Reading mutations in a nanobody against UPF0102 protein CSB33_01035

The target is the bacterial UPF0102 protein CSB33_01035.

Target sequence: MTALSRDFGRRCEERAAAWLAEQGYEILERNYVTPLGEIDLIARDRDVTVFIEVKARRDTRFGHPKQAVNRRKQEKLRRAGLFYLKSVQKTGCRMRFDVVAMIVPETGAPQMELIRNAF

Starting nanobody, numbered sequentially rather than by an antibody scheme: QVQLVESGGGLVQVGGSLRLSCVVSGSIRSLGLMGWYRQAPGKRREMVADIQRSGSTNYAGSVKGRFTISRDNAKKTSYLQMNNVKPEDTGVYYCRLLSRGDYWGQGTQVTVSS

Modelled complex:
Amino acid sequence: MTALSRDFGRRCEERAAAWLAEQGYEILERNYVTPLGEIDLIARDRDVTVFIEVKARRDTRFGHPKQAVNRRKQEKLRRAGLFYLKSVQKTGCRMRFDVVAMIVPETGAPQMELIRNAF
Amino acid sequence: QVQLVESGGGLVQVGGSLRLSCVVSGSIRSLGLMGWYRQAPGKRREMVADIQRSGSTNYAGSVKGRFTISRDNAKKTSYLQMNNVKPEDTGVYYCRLLSRGDYWGQGTQVTVSS
């Protein structure tokens, strides 16, 4: 991963966090690191703890970004999410996995899509 | 209505120290991610540090080892301890809260003089 690619991803995650906050999510963690992997964003939507994957691209020439998260990533996120809930003593709380898909043109505003309960 | 009020800015000599505070007021049930950003004249606002609900922290490389962010949830306050300040630390410092909204303070000026 290049320095520019890492910087782009981090800026997209910040944009997603701000956008989700405006949608009523309470942003709890960003780039949360666990032994089982990193979670892009952790938020609360009412009484649900939401683990969020941010999928961003600069260009739509090859179609819109695929919103699906592959099975291996899903399993890692489920385990990392459970690790988080244990660490904050909330293992009985409801959890959900959302995806934010975004297209970021060189100029103009990003196109944002929220997929609730993505898996 | 949620309000963020920074304090503690001012003039500080190179190598000196300064502590910024940000108090969150208004009807908010819980605090999410709290952060500090800065903006020098003619530059974009940049992240300095943030502190997550878990207590985990992130720092910009230019301030790591010199600045420390902390929070006191009971007082709804975040702090930025600035040590060994340099001329490039001059700018307006803004606190930020990401909760059920993206909230910013009005900013406090920090000026580092030789």

Every structure and outcome here comes from comparing computer predictions, and none has been measured.

1. If the nanobody carried Gly101Ile, would its predicted binding get stronger? No, it would weaken sharply against the starting design, our first reference. Gly101, in the CDR3 loop, makes a backbone hydrogen bond with Ala21 in a target helix. With isoleucine there, the model cannot place the nanobody with confidence. Glycine has no side chain and allows unusual backbone angles, so a branched replacement may crowd the helix or bend the loop away.

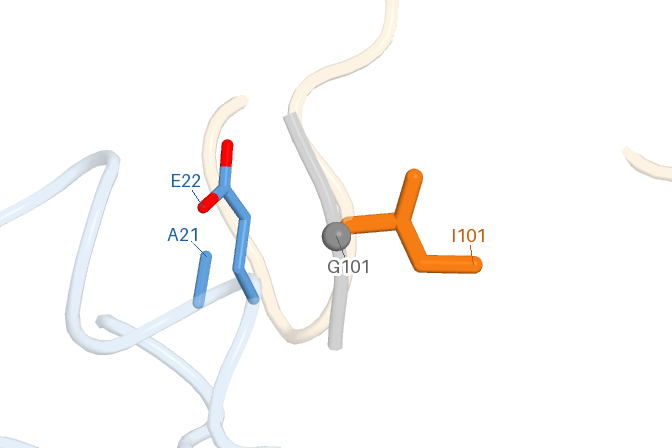
Gly101Ile beside target Ala21 and Glu22, with the old residue in gray, the new side chain in orange and the target's residues in blue. Here and below, any dashes link polar atoms that lie close in one sampled model; the text goes by what most predictions agree on, which may be fewer bonds.

2. Is predicted binding gained or reduced with Leu98Ile + Ser99Arg? Reduced. In the reference, CDR3's Leu98 rests against Ile27 on a target strand, while Ser99 only grazes target Ala21 and residues 25 to 27. The variant has no reliable pose. Isoleucine branches closer to the backbone than leucine, and arginine is far larger than serine, so either could spoil the fit.

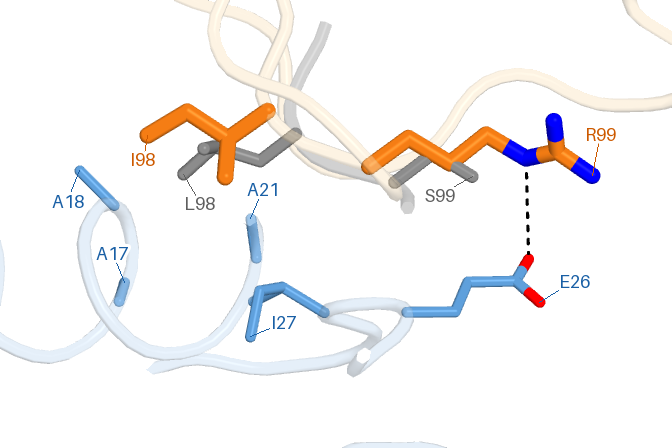
Leu98Ile + Ser99Arg with target Ala17, Ala18, Ala21, Glu26 and Ile27.

3. What is the predicted binding outcome of Arg96Gly + Ser99Thr? A large reduction. Both CDR3 residues touch the target only lightly in the reference, Arg96 near target Glu14 and Ala18, yet the modelled complex becomes uncertain. Glycine removes a positive charge near a glutamate, and threonine adds a methyl group beside the target strand. Either may matter, though such faint contacts explain little.

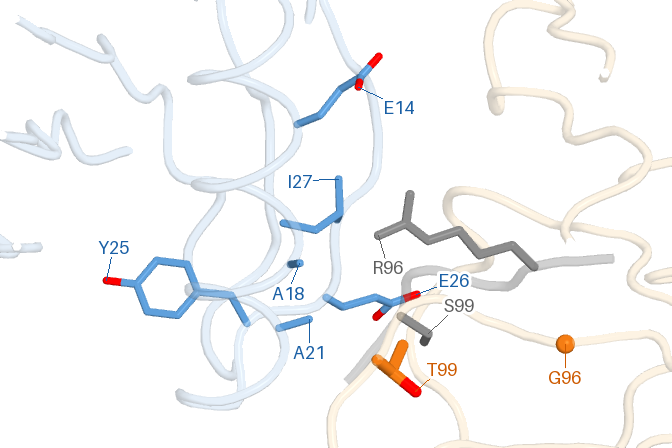
Arg96Gly + Ser99Thr with target Glu14, Ala18, Ala21, Tyr25, Glu26 and Ile27.

4. In what direction, if any, would Ser54Arg + Leu98Lys move predicted binding? Steeply downward. Ser54, in CDR2, hydrogen-bonds to target Glu29 through both its backbone and its hydroxyl, and Leu98 covers target Ile27. No dependable pose emerges for the variant. Arginine may be too long for serine's close approach, and lysine brings a charge to a nonpolar contact, but their effects cannot be separated here.

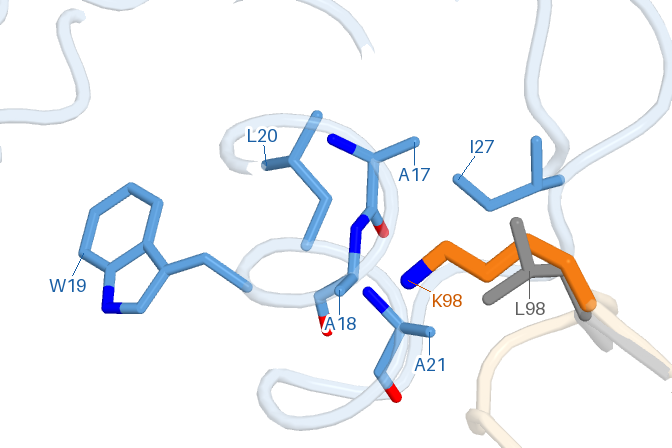
Leu98Lys, with the variant laid onto the earlier design's pose, beside target Ala17, Ala18, Trp19, Leu20, Ala21 and Ile27.

5. Is Leu33Ile deleterious to predicted binding? No, it is advantageous. Leu33, in CDR1, makes a backbone hydrogen bond with target Ile27. Isoleucine gives that up but lies along target Ile27, Leu28, Glu29 and Arg30. Elsewhere, the nanobody's Leu98 reaches target Ala17, and its Arg100 forms a salt bridge with target Glu26. The gain may therefore come from a small resettling of the whole interface as well as from the new side chain. This variant becomes the reference.

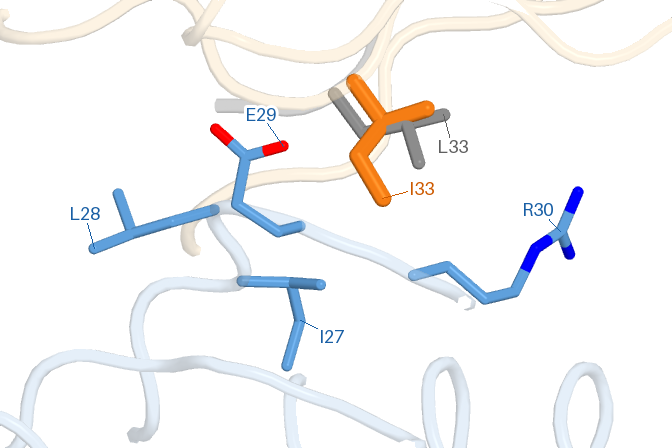
Leu33Ile with target Ile27, Leu28, Glu29 and Arg30.

6. Would Leu98Tyr strengthen the nanobody's predicted binding? No, it would weaken it greatly. Tyrosine keeps leucine's contacts with target Ala17 and Ile27 and adds Ala18, and the nanobody's Ile33 and Gly101 pick up backbone hydrogen bonds. However, its Ser99 loses a backbone bond to target Ile27, its Arg100 loses both packing and salt bridge with target Glu26, and its Asp102 comes near the like-charged target Glu22. The ring seems too large for the space between helix and strand, displacing the rest of CDR3.

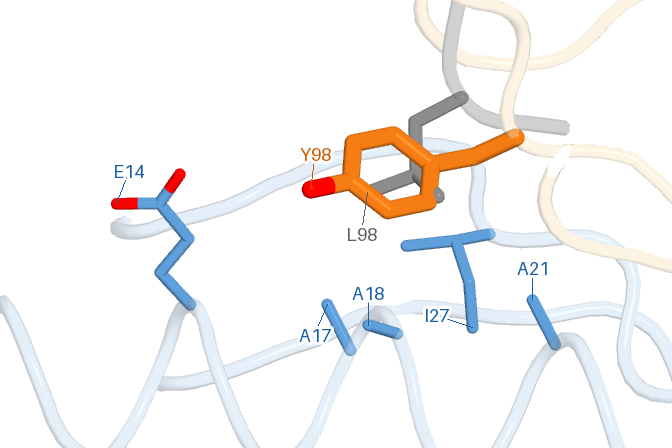
Leu98Tyr with target Glu14, Ala17, Ala18, Ala21 and Ile27.

7. Does Arg53Ser + Ser99Arg bring a gain or a reduction in predicted binding? A reduction. In CDR2, serine keeps Arg53's backbone bond and packing with target Leu28 and adds a hydrogen bond to that residue's backbone, but loses the salt bridge to target Glu26. Arg99 supplies its own bridge to Glu26 and retains the backbone bond to target Ile27. On paper the trade looks even, so the contacts do not explain the decline.

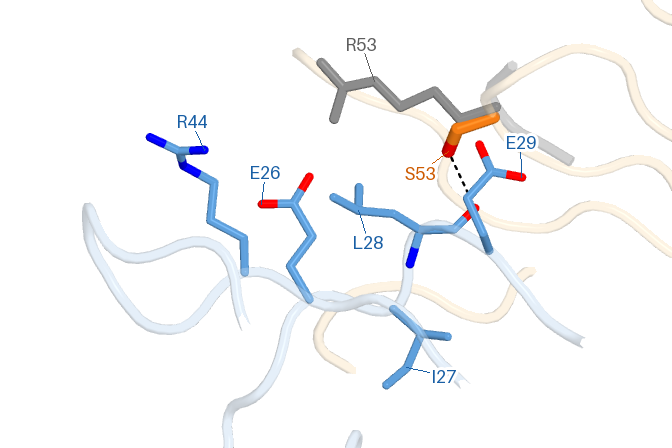
Arg53Ser with target Glu26, Ile27, Leu28, Glu29 and Arg44.

8. What does Ile33Arg do to predicted binding? It causes a large reduction. Ile33 lies against the target strand from Ile27 to Arg30, and with arginine in its place the model finds no convincing arrangement. A long, charged side chain probably fits poorly where a compact hydrophobic one sits, especially with the target's positive Arg30 nearby.

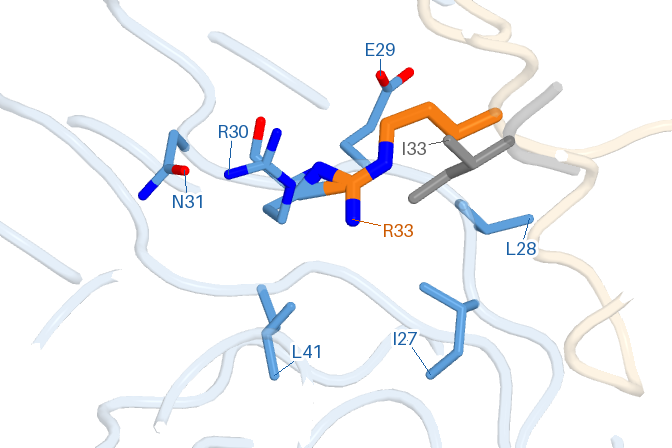
Ile33Arg with target Ile27, Leu28, Glu29, Arg30, Asn31 and Leu41.

9. Which way, if at all, would Asn58Thr move predicted binding? Downward. Asn58, in CDR2, just brushes target Arg30 and Asn31, and threonine just brushes target Arg10 instead. The clearer losses are elsewhere: the nanobody's Ile33 leaves target Leu28, its Gln52 leaves target Glu29, and its Arg53 no longer bridges to target Glu26. A residue at the rim may thus influence how its neighbors sit.

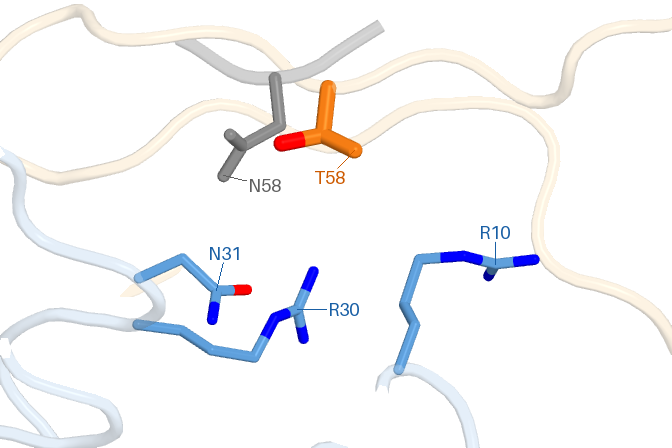
Asn58Thr with target Arg10, Arg30 and Asn31.

10. Is Arg96Lys + Ser99Thr expected to harm binding? Yes, severely. In the present reference, Arg96 forms a salt bridge with target Glu14, whereas lysine holds no lasting contact. Thr99 keeps serine's backbone bond to target Ile27. The nanobody's Asp50 now sits near the like-charged Glu14, its Ile33 loses some packing, and its Arg53 loses its salt bridge, while Ser54 and Leu98 each gain a contact. Arginine's reach and broad charged tip may be needed, but both variants at position 96 also carry Ser99Thr, so the cause stays open.

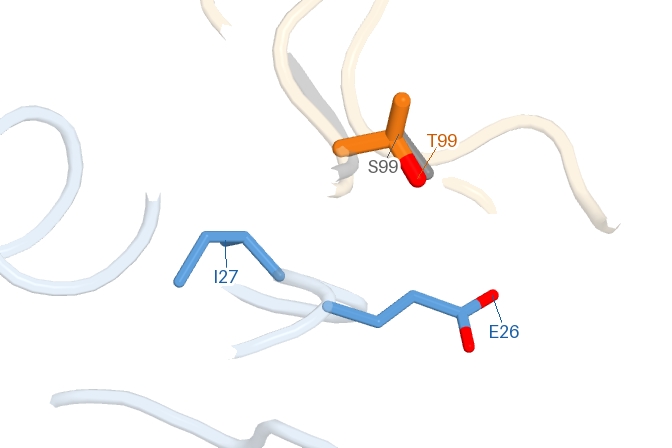
Ser99Thr with target Glu26 and Ile27.

11. With Arg100Glu, would predicted binding get stronger? No, it would weaken instead. Arg100, in CDR3, lies against target Glu26 and forms a salt bridge with it. Glutamate loses both interactions and sets one negative charge beside another, so repulsion is a likely contributor.

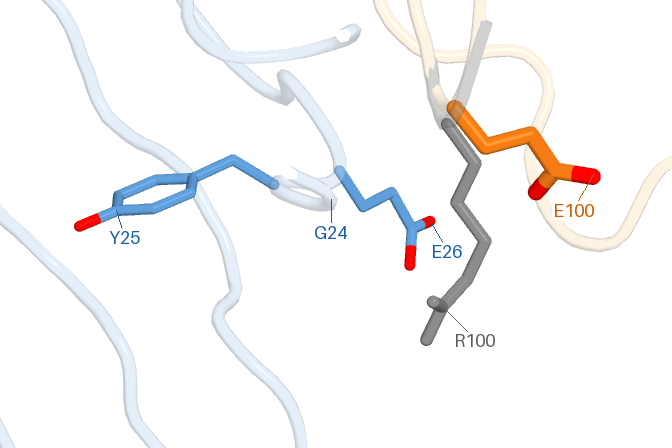
Arg100Glu with target Gly24, Tyr25 and Glu26.

12. Is predicted binding gained or reduced with Arg53Val + Arg100Tyr? Gained. Both salt bridges to target Glu26 disappear. Val53 keeps the backbone bond and packing with target Leu28, and its backbone adds a hydrogen bond to target Glu29. Tyr100 spreads over target Gly24, Tyr25 and Glu26 and hydrogen-bonds to the glutamate. Exposed salt bridges compete with water, so close packing may be worth more here, though this variant cannot divide the credit. Both mutations enter the reference.

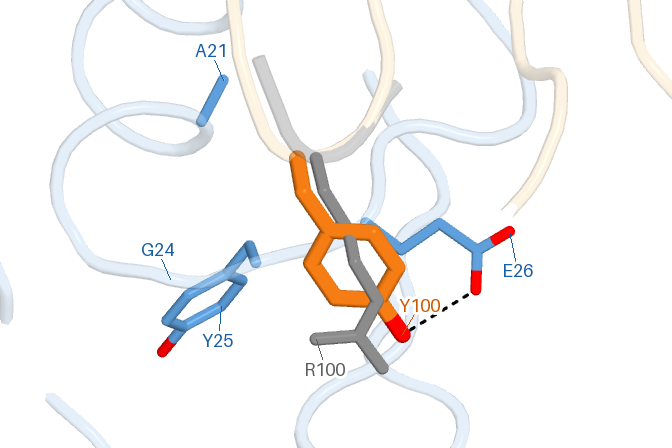
Arg100Tyr with target Ala21, Gly24, Tyr25 and Glu26.

13. What is the predicted outcome of Ile33Leu, which restores the original residue? An improvement. Leucine packs against only target Ile27 and Arg30, but recovers the backbone bond to Ile27. The nanobody's Leu98 gains contacts with target Ala18 and Ala21, plus a backbone bond to Ile27, while its Ser99 loses one. The preference of variant 5 has reversed, which suggests that the better shape at position 33 depends on the residues at 53 and 100. Leu33 is carried into the new reference.

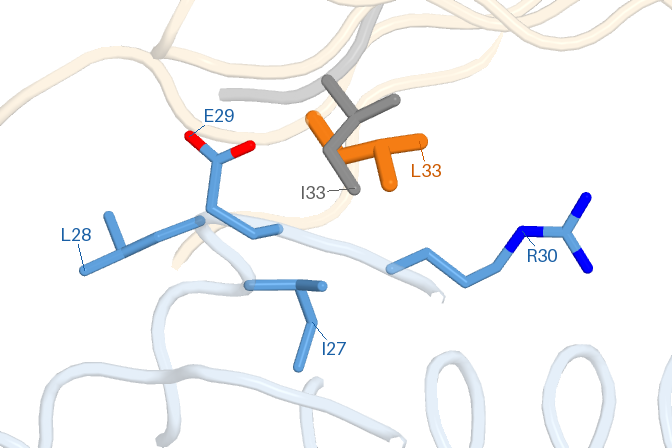
Ile33Leu with target Ile27, Leu28, Glu29 and Arg30.

14. In what direction, if any, would Asp50Glu move predicted binding? None; it stays about level. Asp50, in CDR2, forms a salt bridge with target Arg30. Glutamate keeps the bridge and adds some packing against the same arginine. The flexible partner apparently accommodates either length of acid, and the reference keeps Asp50.

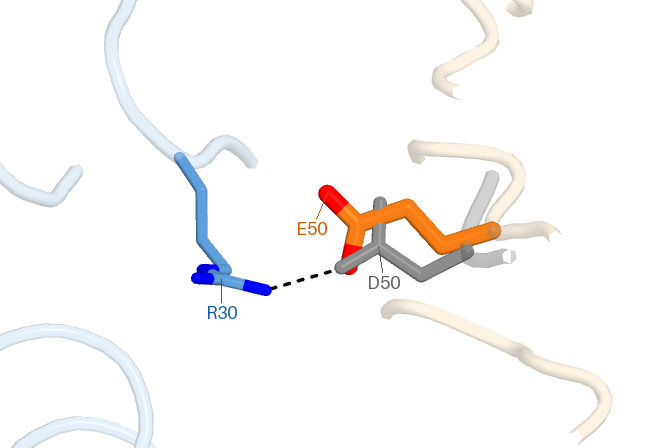
Asp50Glu with target Arg30.

15. Is Ser54Arg + Tyr100Arg deleterious to predicted binding? Yes, strongly. The pair replaces Ser54, with its two hydrogen bonds to target Glu29, and Tyr100, which covers target residues 24 to 26 and hydrogen-bonds to the Tyr25 backbone and to Glu26. The model can no longer settle on a pose. Each arginine is placed near a glutamate, yet opposite charges alone are apparently not enough.

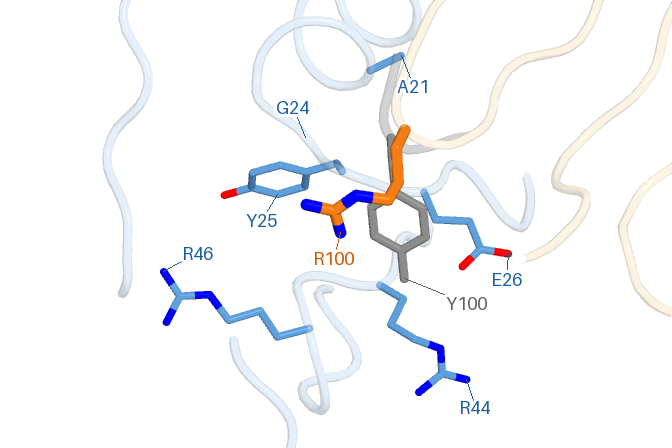
Tyr100Arg, one of this variant's two mutations, with target Ala21, Gly24, Tyr25, Glu26, Arg44 and Arg46.

16. If the nanobody carried Tyr100Arg alone, would predicted binding get stronger? No, it would weaken. Arginine keeps the backbone bond to target Tyr25, still touches Gly24 and Glu26, and forms a salt bridge with the latter, but loses the packing against Tyr25. The ring's broader coverage seems to outweigh the charge pair. This milder decline also suggests that Ser54Arg adds harm of its own in variant 15.

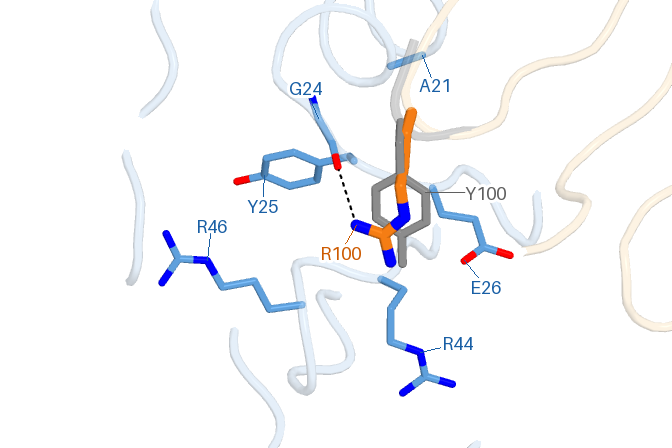
Tyr100Arg with target Ala21, Gly24, Tyr25, Glu26, Arg44 and Arg46.

The best design overall is variant 13, which differs from the start only by Arg53Val + Arg100Tyr. Its modelled interface is confident, and it is predicted to bind far better than the starting nanobody.

Final sequence: QVQLVESGGGLVQVGGSLRLSCVVSGSIRSLGLMGWYRQAPGKRREMVADIQVSGSTNYAGSVKGRFTISRDNAKKTSYLQMNNVKPEDTGVYYCRLLSYGDYWGQGTQVTVSS

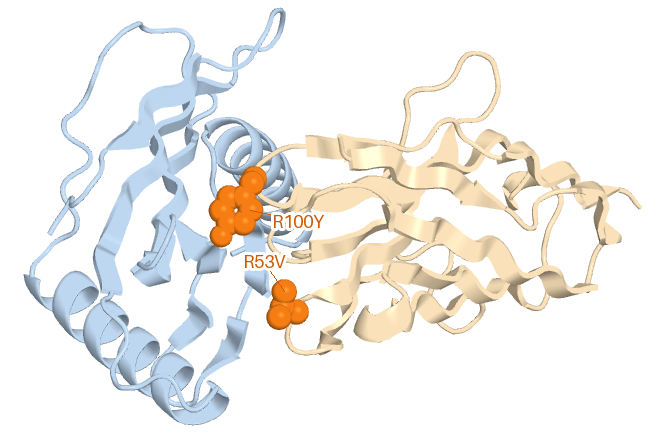
The whole final complex, with the target in pale blue, the nanobody in pale orange and the side chains that differ from the start as orange spheres.

The predictions favor a binder that follows the target's strand from Glu26 to Arg30 and covers the neighboring helix. Backbone hydrogen bonds anchor it, from nanobody positions 33 and 98 to target Ile27, 53 to Leu28, 100 to Tyr25 and 101 to Ala21. The favored side chains are leucine at 98, between target Ile27 and the helix alanines, tyrosine at 100 over target residues 24 to 26, and glycine at 101. Position 33 suits leucine or isoleucine, with leucine preferred alongside Val53 and Tyr100. Valine fits against target Leu28, though its own contribution is never isolated.

Around this core, the predictions favor serine at 54 for target Glu29 and either acid at 50 for target Arg30. The nanobody's Ser30, Tyr37 and Gln52 add hydrogen bonds to target Glu26, Glu14 and Arg30, respectively, but are untested. Asn58 is best kept, as are Arg96 and Ser99, although those two change only in pairs. The things to avoid are bulk at 98 or 101, a negative charge at 100, and arginine at 33 or, probably, 54. Although this face of the target is rich in glutamates, the predictions reward close fit more than added positive charge.